Q: The target is a response regulator from Eisenbergiella, possibly just one domain of it: MEVVIFYDKEAEWYKQCMSEPETDCRLYFRPWEKVYENEWLEEGGPSLAAVVVNGAAGMNCCHEIRKRSRGLPVLWVSDQEGFLAESRRIPVQEFWTQPVSCRLLKRIIQCMLAEYRKSRPSG

The starting nanobody, numbered sequentially along its chain, is: QVQLVESGGGLVQAEGSLRLSCLVSGDVSEIYFMGWYRQAPGKQREFVARITEEDNILYADSVRGRFTISKDNSKKTLYLQMGSLQPEDTAVYYCRLLSDLFYWGQGTQVTVSS

In silico complex, binder last:
């Protein structure tokens, strides 16, 4: 399974401390602006998108993902709890507020991937 | 089976205090996150407070300075000490746990009368 992680400068440090946690899970980091490109959707696209992007840029990134894919599970980690109401309107599946450690972020992603597989029809 | 059971809710007058408890029952592996959320009538569920395995604590702005989150690892219990309660704190309070999976409690009602 593949996970795309869209990030801003404040979240770039996750690239170094996020090791791939399981044999079937690969993490791909992209600057958040790459959400507007088609590359991350190629070859069937990811199983989950994480948006680790502060402020309104994170909200815009989540909106773009939802425009491009109705079913893709989205994790949004923001610096502002005030975005919680908007996260439900988009919607995203998980909304979390910084600070979030590498261990915590990895575990959230793992749990979301497990729950996504349970809810998805076979095939 | 992991279950979360909240207790300690009830009716209290404004400026009063309550202490909520959330007991984690069953075999649970490492606990990465425990937190409190609430949902008032006619409103969406909102974040209240959290504590992570690194003891990082965060409060919603609306409760900062009035509520205190804590945990007792030996009892597998999460607490929320709520002080200076106001009618706008009236809600169902939910416990959330992240371990091997995400878990939610059933909720406990807190009602603050004027």
């Amino acid at each position: 399974m593949e996970v795309v992680i869209f990030y801003d400068k404040e979240a770039e440090w996750y690239k170094q401390c996020m090791s791939e946690p399981e044999t079937d899970c690969r993490l791909y980091f992209r600057p958040w602006e790459k959400v507007y490109e088609n590359e991350w959707l190629e070859e069937g696209g990811p199983s989950l998108a994480a948006v680790v992007v502060n402020g309104a840029a994170g909200m815009n990134c989540c909106h773009e993902i939802r425009k491009r894919s109705r079913g893709l599970p989205v994790l949004w980690v923001s610096d502002q709890e005030g975005f919680l109401a908007e996260s439900r309107r988009i919607p995203v599946q998980e909304f979390w507020t910084q600070p979030v450690s590498c261990r915590l972020l990895k575990r959230i992603i793992q749990c979301m991937l497990a729950e996504y597989r349970k809810s998805r029809p076979s095939g | 089976q992991v279950q979360l059971v909240e207790s300690g809710g009830g009716l209290v007058q404004a400026e009063g205090s309550l202490r909520l408890s959330c007991l984690v029952s069953g075999d649970v592996s490492e606990i990465y996150f425990m937190g409190w959320y609430r949902q008032a009538p006619g409103k969406q569920r909102e974040f209240v407070a959290r504590i992570t395995e690194e003891d990082n604590i965060l409060y919603a702005d609306s409760v900062r300075g009035r509520f205190t989150i804590s945990k007792d690892n030996s009892k597998k219990t999460l607490y929320l000490q709520m002080g200076s309660l106001q009618p706008e704190d009236t809600a169902v309070y939910y416990c959330r746990l992240l371990s091997d999976l995400f878990y939610w409690g059933q909720g406990t009602q807190v009602t603050v009368s004027s």

A: All structures and binding effects here are computational predictions, with no experimental measurements behind them.

Q: The starting design is our reference. Do tyrosine 32 to isoleucine, leucine 58 to glutamate, tyrosine 59 to asparagine and leucine 98 to tyrosine together weaken its predicted binding?

A: Yes, greatly. In the reference, Tyr32 in CDR1 rests on target Arg107, Leu58 and Tyr59 in CDR2 lie by target Thr97 and Glu81, and Leu98 in CDR3 meets target Arg107, Ile108 and Cys111. The variant has no reliable placement, and no single edit can be blamed.

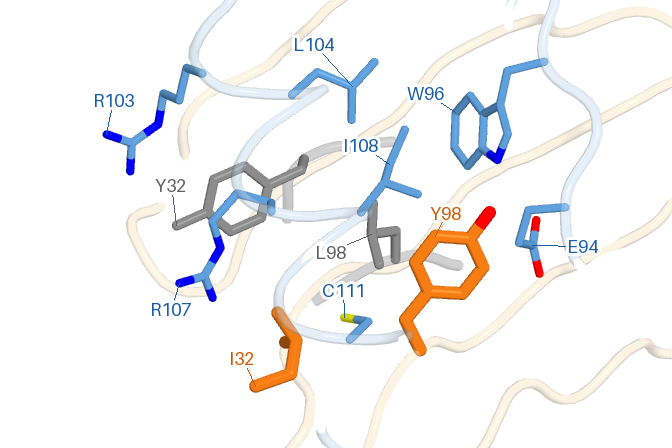
Leucine 98 to tyrosine and tyrosine 32 to isoleucine near target Trp96, Arg107 and Ile108, with old side chains gray, new ones orange and target residues blue. The close-ups each come from a single predicted structure, whose polar contacts are dashed; the text counts only contacts that most of the models share.

Q: True or false: with glutamate 30 to phenylalanine, in CDR1, predicted binding is less tight.

A: True, far less. Glu30 forms a salt bridge with target Arg103, which a neutral ring cannot replace, and the variant finds no convincing pose. That charge pair probably helps anchor the loop.

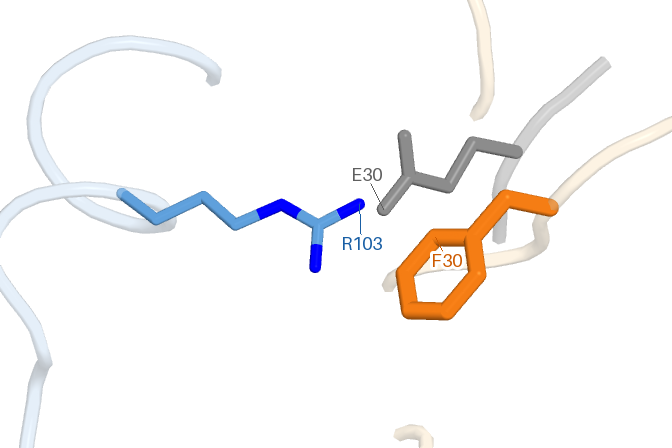
Glutamate 30 to phenylalanine beside target Arg103.

Q: If we swap phenylalanine 102 to isoleucine, in CDR3, does the modelled hold change?

A: Yes, it loses much of its hold. Phe102 lies against target Glu94, Trp96, Ile108, Cys111 and Met112, a largely nonpolar patch. With isoleucine the placement becomes uncertain, suggesting that a smaller, branched hydrophobe cannot stand in for the broad ring.

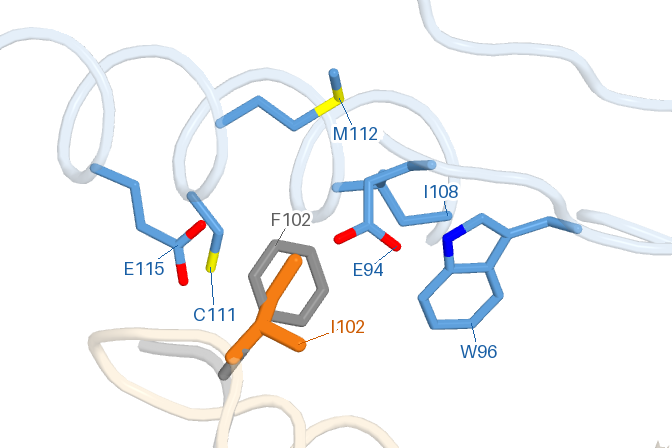
Phenylalanine 102 to isoleucine among target Trp96, Ile108, Cys111 and Met112.

Q: Is predicted binding diminished by glutamate 54 to arginine, in CDR2?

A: Yes. Glu54 hydrogen-bonds to target Ser101, whereas arginine finds no lasting partner, perhaps repelled by target Arg103 nearby. Binder Arg50 also loses its bond to the target's Thr97 backbone, and new packing on target Leu84, Trp96 and Leu104 does not compensate.

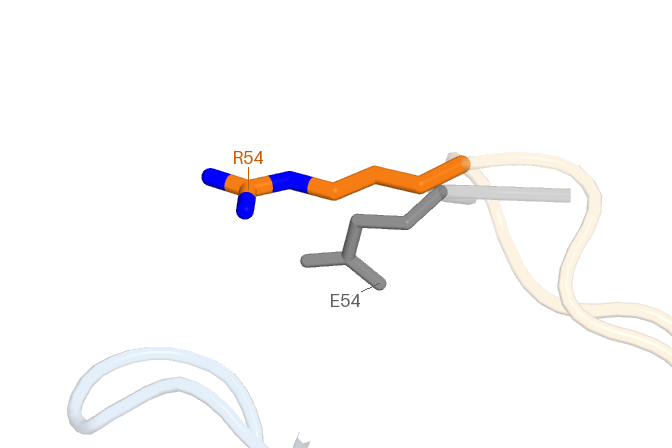
Glutamate 54 to arginine, with the old binder laid onto the new pose and no target residue close enough to draw.

Q: Do glutamate 54 to tyrosine and, in CDR3, arginine 96 to asparagine, aspartate 100 to tyrosine and leucine 101 to glutamate make a weaker predicted binder?

A: Yes, much weaker, with no dependable pose. The reference has Glu54 bonded to target Ser101, Arg96 paired with target Glu94, the Asp100 backbone bonded to target Arg107, and Leu101 grazing target Cys111 and Lys118. Losing the salt bridge may matter, but the edits cannot be separated.

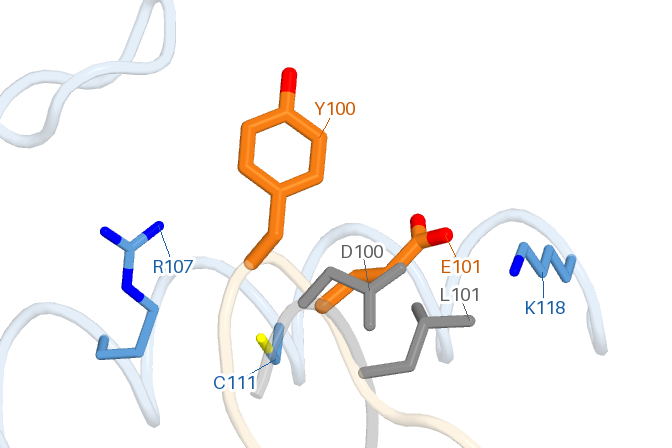
Aspartate 100 to tyrosine and leucine 101 to glutamate near target Arg107, Cys111 and Lys118.

Q: True or false: leucine 98 to valine, in CDR3, is predicted to bind less tightly.

A: False; it is predicted to bind far more tightly and becomes the reference. Leucine leans on target Arg107, Ile108 and Cys111, while valine keeps Arg107 and meets target Trp96. The shorter side chain may seat the loop better, even though the binder's Arg50 and Leu58 let go of target Thr97.

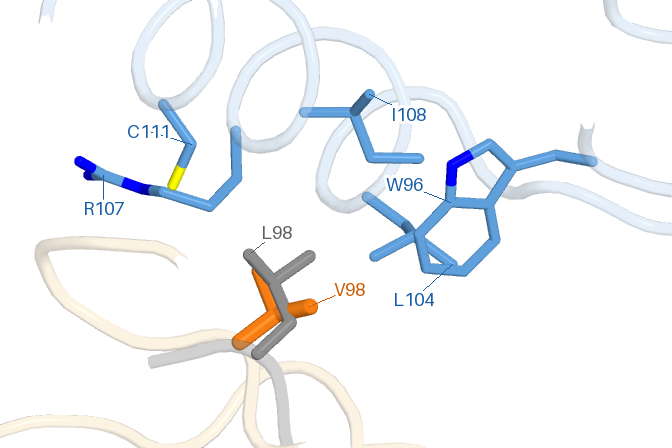
Leucine 98 to valine among target Trp96, Arg107, Ile108 and Cys111.

Q: If we swap in glutamate 30 to aspartate, leucine 58 to methionine, valine 98 to tyrosine and phenylalanine 102 to histidine, does the computed hold differ?

A: Yes, it falls sharply, and the pose is unresolved. Leu58 only skims the target, but the other edits disturb the salt bridge to target Arg103 and the packing around target Trp96 and Ile108. Tyrosine may be too bulky and histidine too polar, though neither is tested alone.

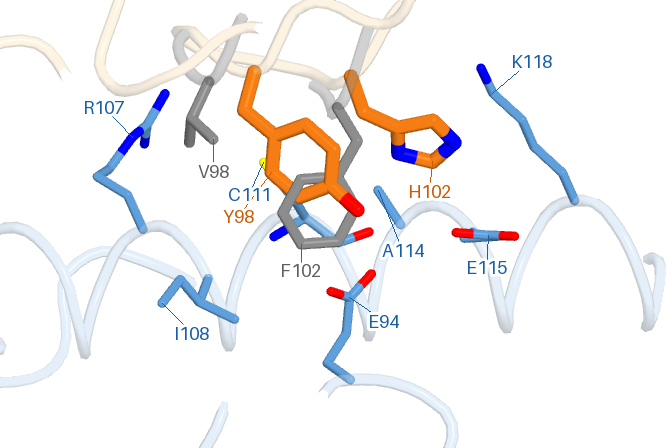
Phenylalanine 102 to histidine and valine 98 to tyrosine near target Glu94, Arg107, Ile108 and Cys111.

Q: Is predicted binding diminished by glutamate 53 to aspartate, aspartate 55 to glutamate and asparagine 56 to proline in CDR2, plus leucine 101 to arginine?

A: No; it is enhanced, and this becomes the reference. Position 53 gives up a salt bridge to target Arg103, but the previously idle position 55 now hydrogen-bonds to target Ser101, side chain and backbone. Pro56 makes no steady contact, Arg101 just brushes target Cys111, and binder Phe102 adds packing on target Glu115. Glutamate's longer reach may help, but the credit belongs to the set.

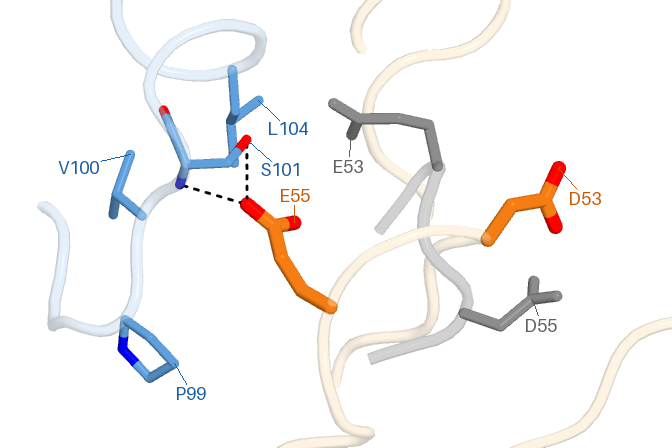
Aspartate 55 to glutamate and glutamate 53 to aspartate near target Pro99, Ser101 and Leu104, with the old binder laid onto the new pose.

Q: Do glutamate 30 to serine, glutamate 55 to glycine, aspartate 100 to asparagine and phenylalanine 102 to glycine weaken predicted binding?

A: Yes, severely, leaving no credible pose. Asp100 hardly reaches the target, but the other edits remove the charge facing target Arg103, the side chain bonding to target Ser101 and the ring covering the nonpolar patch. Any of these could contribute.

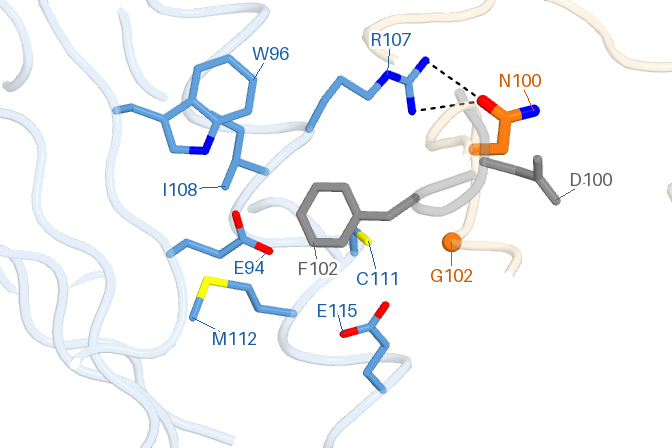
Phenylalanine 102 to glycine and aspartate 100 to asparagine near target Arg107, Ile108, Cys111 and Met112.

Q: True or false: valine 98 to leucine gives looser predicted binding.

A: True, much looser. Leucine leaves target Trp96 and returns to target Arg107, Ile108 and Cys111, while binder Phe33 loses target Leu104 and binder Glu55 picks it up. This mirrors the earlier swap and suggests that compact fit matters more here than extra hydrophobic surface.

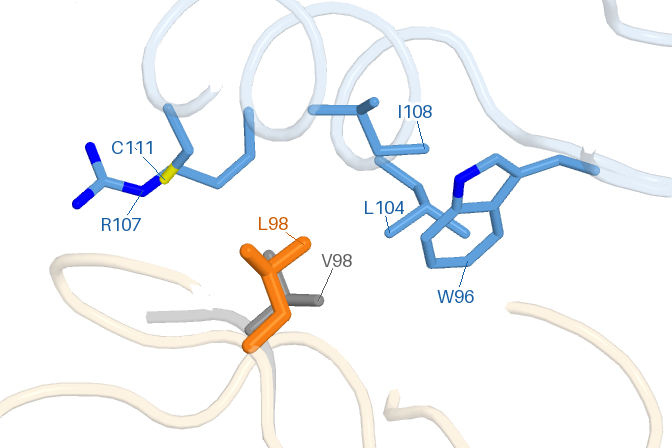
Valine 98 to leucine among target Trp96, Leu104, Arg107 and Ile108.

Q: If we swap in glutamate 30 to aspartate, arginine 50 to tyrosine, serine 99 to asparagine and phenylalanine 102 to leucine, does the modelled hold change?

A: Yes, it weakens greatly. The shorter Asp30 loses the salt bridge to target Arg103. Tyr50, in CDR2, rests on target Pro99 instead of bonding to its backbone, and Leu102 loses target Ile108, Met112 and Glu115. Asn99, in CDR3, gains a backbone bond to target Arg107, but the combined losses apparently outweigh it.

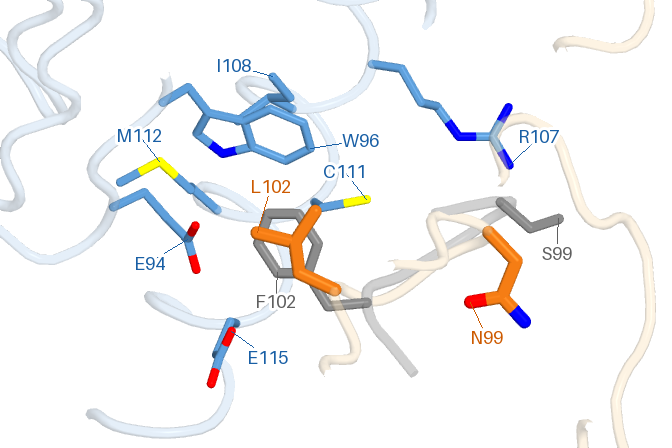
Phenylalanine 102 to leucine and serine 99 to asparagine near target Glu94, Arg107, Cys111 and Met112.

Q: Is computed binding diminished by tyrosine 32 to lysine, arginine 50 to glutamine, arginine 101 to lysine and phenylalanine 102 to tyrosine?

A: Yes, heavily, and no trustworthy pose emerges. Tyr32 packs against target Arg103 and Arg107 and hydrogen-bonds to the latter, so lysine could be repelled there. Arg50's bond to target Pro99, Arg101's light touch and Phe102's packing are also at stake, leaving the cause open.

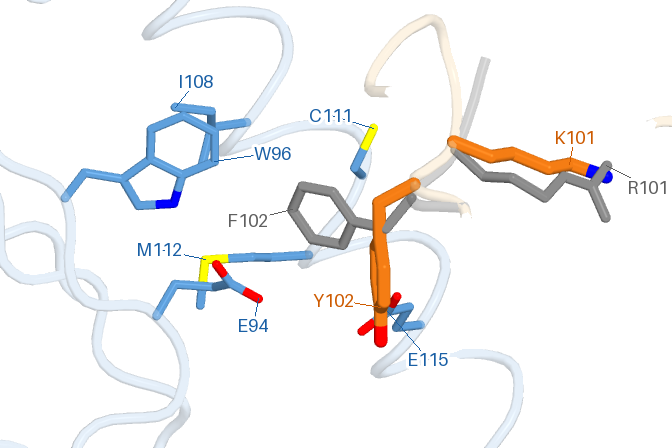
Phenylalanine 102 to tyrosine and arginine 101 to lysine near target Glu94, Cys111 and Glu115, with the variant laid onto the earlier pose.

Q: Does phenylalanine 102 to arginine alone make a weaker predicted binder?

A: Yes, far weaker, with no settled placement. Target Glu94 and Glu115 might seem to invite a positive charge, but the ring also covers target Ile108, Cys111 and Met112, which probably need a nonpolar partner.

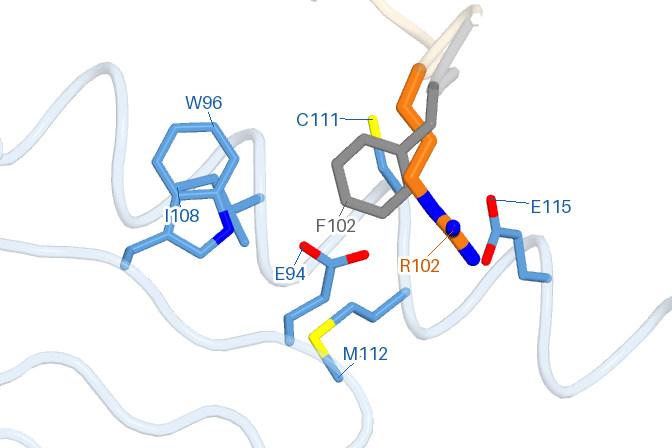
Phenylalanine 102 to arginine near target Glu94, Ile108, Met112 and Glu115, with the variant laid onto the earlier pose.

Q: True or false: valine 28 to serine, glutamate 55 to glycine, valine 98 to leucine and phenylalanine 102 to glycine together loosen predicted binding.

A: True, drastically, and the pose is uncertain. Val28, in CDR1, has no steady target contact. Leucine at 98 is already costly alone, and the glycines remove side chains that meet target Ser101 and the nonpolar patch, so this says little about position 28.

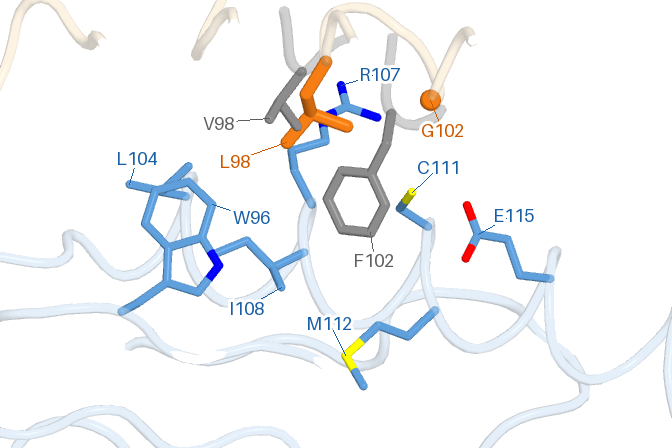
Phenylalanine 102 to glycine and valine 98 to leucine near target Trp96, Ile108, Cys111 and Met112.

Q: If we swap arginine 96 to phenylalanine, does the binder's predicted hold change?

A: Yes, it loses a great deal. The binder's Arg96 forms a salt bridge with target Glu94, while phenylalanine packs against the target's Trp96. Aromatic contact seems a poor substitute, perhaps because it leaves that carboxylate without its partner.

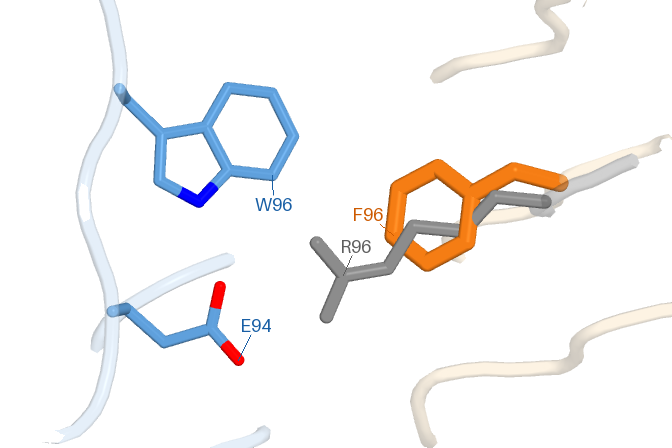
Arginine 96 to phenylalanine beside target Glu94 and Trp96.

Q: Is predicted binding diminished by arginine 50 to glutamine alone?

A: No, it is about the same, and the reference stays. Glutamine only grazes target Pro99, where arginine bonds to the backbone, and binder Glu55 loses its hydrogen bonds to target Ser101. These exposed bonds may add little, since water can replace them.

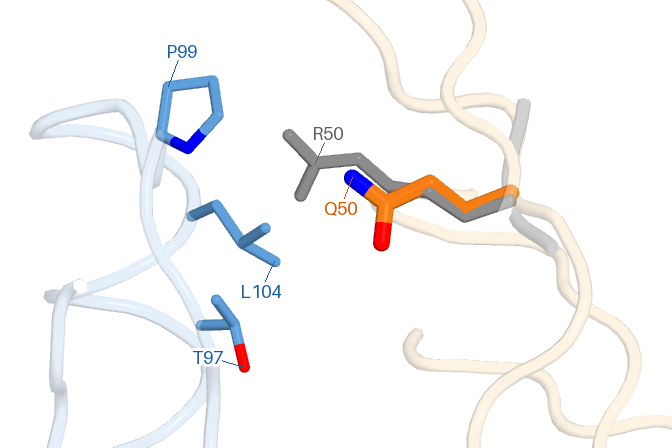
Arginine 50 to glutamine near target Thr97, Pro99 and Leu104.

Q: Does leucine 58 to serine, in CDR2, weaken predicted binding?

A: No, it strengthens it, and this becomes the reference. Leucine skims target Gln98 and Pro99, and serine makes no steady contact. Binder Arg50 gains a bond to the target's Gln98 backbone, while binder Glu55 loses one to target Ser101. Trimming an underused hydrophobe may make room, though the contacts do not fully explain the gain.

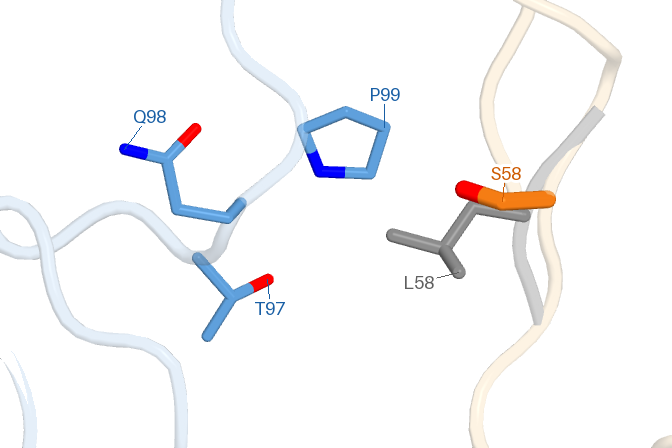
Leucine 58 to serine near target Thr97, Gln98 and Pro99.

Q: True or false: tyrosine 59 to tryptophan, in CDR2, is predicted to bind less tightly.

A: False; predicted binding is roughly equal, so the reference stands. Tyrosine scarcely touches target Glu81, and tryptophan has no lasting contact, although the backbone of binder Asp61 gains a bond to Glu81. Position 59 appears peripheral.

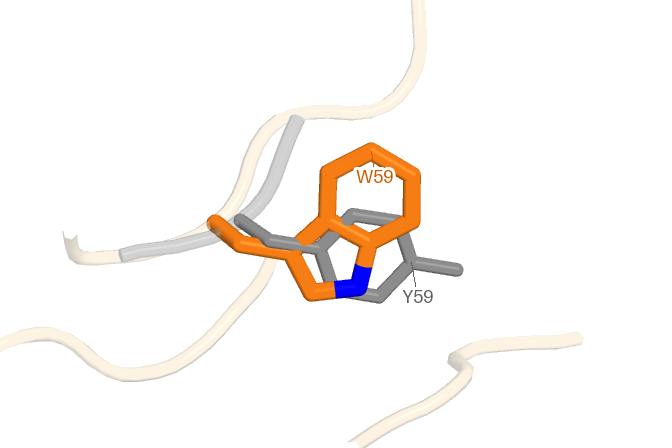
Tyrosine 59 to tryptophan, with no target residue close enough to draw.

Q: If we swap phenylalanine 33 to glycine, in CDR1, does the modelled hold differ?

A: Yes, it loses hold. The ring sits against target Trp96 and Leu104, and glycine reaches neither. Binder Arg50 and Glu55 take up contact with those residues, but presumably fill the gap less well, and Arg50 loses its bond to target Gln98.

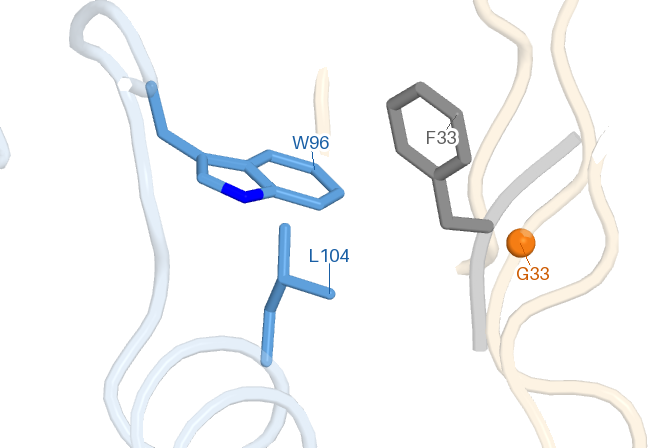
Phenylalanine 33 to glycine beside target Trp96 and Leu104.

Q: Which design comes out best overall?

A: The reference from the leucine 58 to serine step, which also carries Asp53, Glu55, Pro56, Val98 and Arg101. It has a confidently modelled interface and far better predicted binding than the start: QVQLVESGGGLVQAEGSLRLSCLVSGDVSEIYFMGWYRQAPGKQREFVARITDEEPISYADSVRGRFTISKDNSKKTLYLQMGSLQPEDTAVYYCRLVSDRFYWGQGTQVTVSS

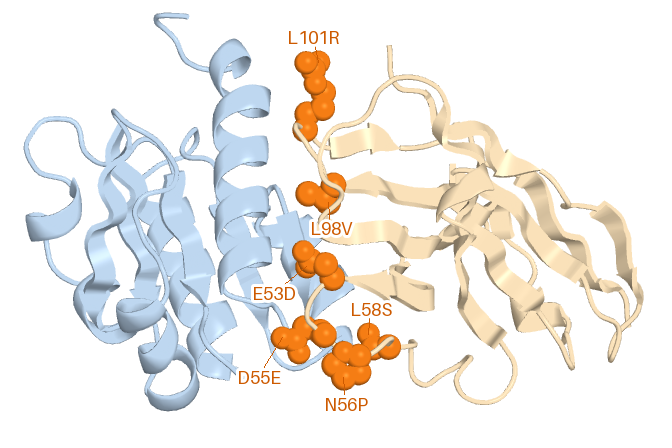
The whole final complex, with the target pale blue, the binder pale orange and side chains that differ from the start as orange spheres.

Q: What does this target want from a binder?

A: The predictions favor a closely fitted nonpolar center: the binder's Phe102 over target Ile108, Cys111 and Met112, a compact Val98 against target Trp96, and Phe33 on target Trp96 and Leu104. Around it they favor matched charges, with binder Glu30 facing target Arg103 and binder Arg96 facing target Glu94. Binder Tyr32 lies against target Arg103 and Arg107, though it is never tested alone.

In CDR2, the predictions prefer glutamate to arginine at 54, which bonds to target Ser101 in the final model while Glu55 rests on target Pro99. They prefer small, polar serine at 58, and tolerate glutamine at 50 and tryptophan at 59. They argue against leucine at 98, against giving up the rings at 33 and 102, and against trading the salt bridges at 30 and 96 for aromatic bulk.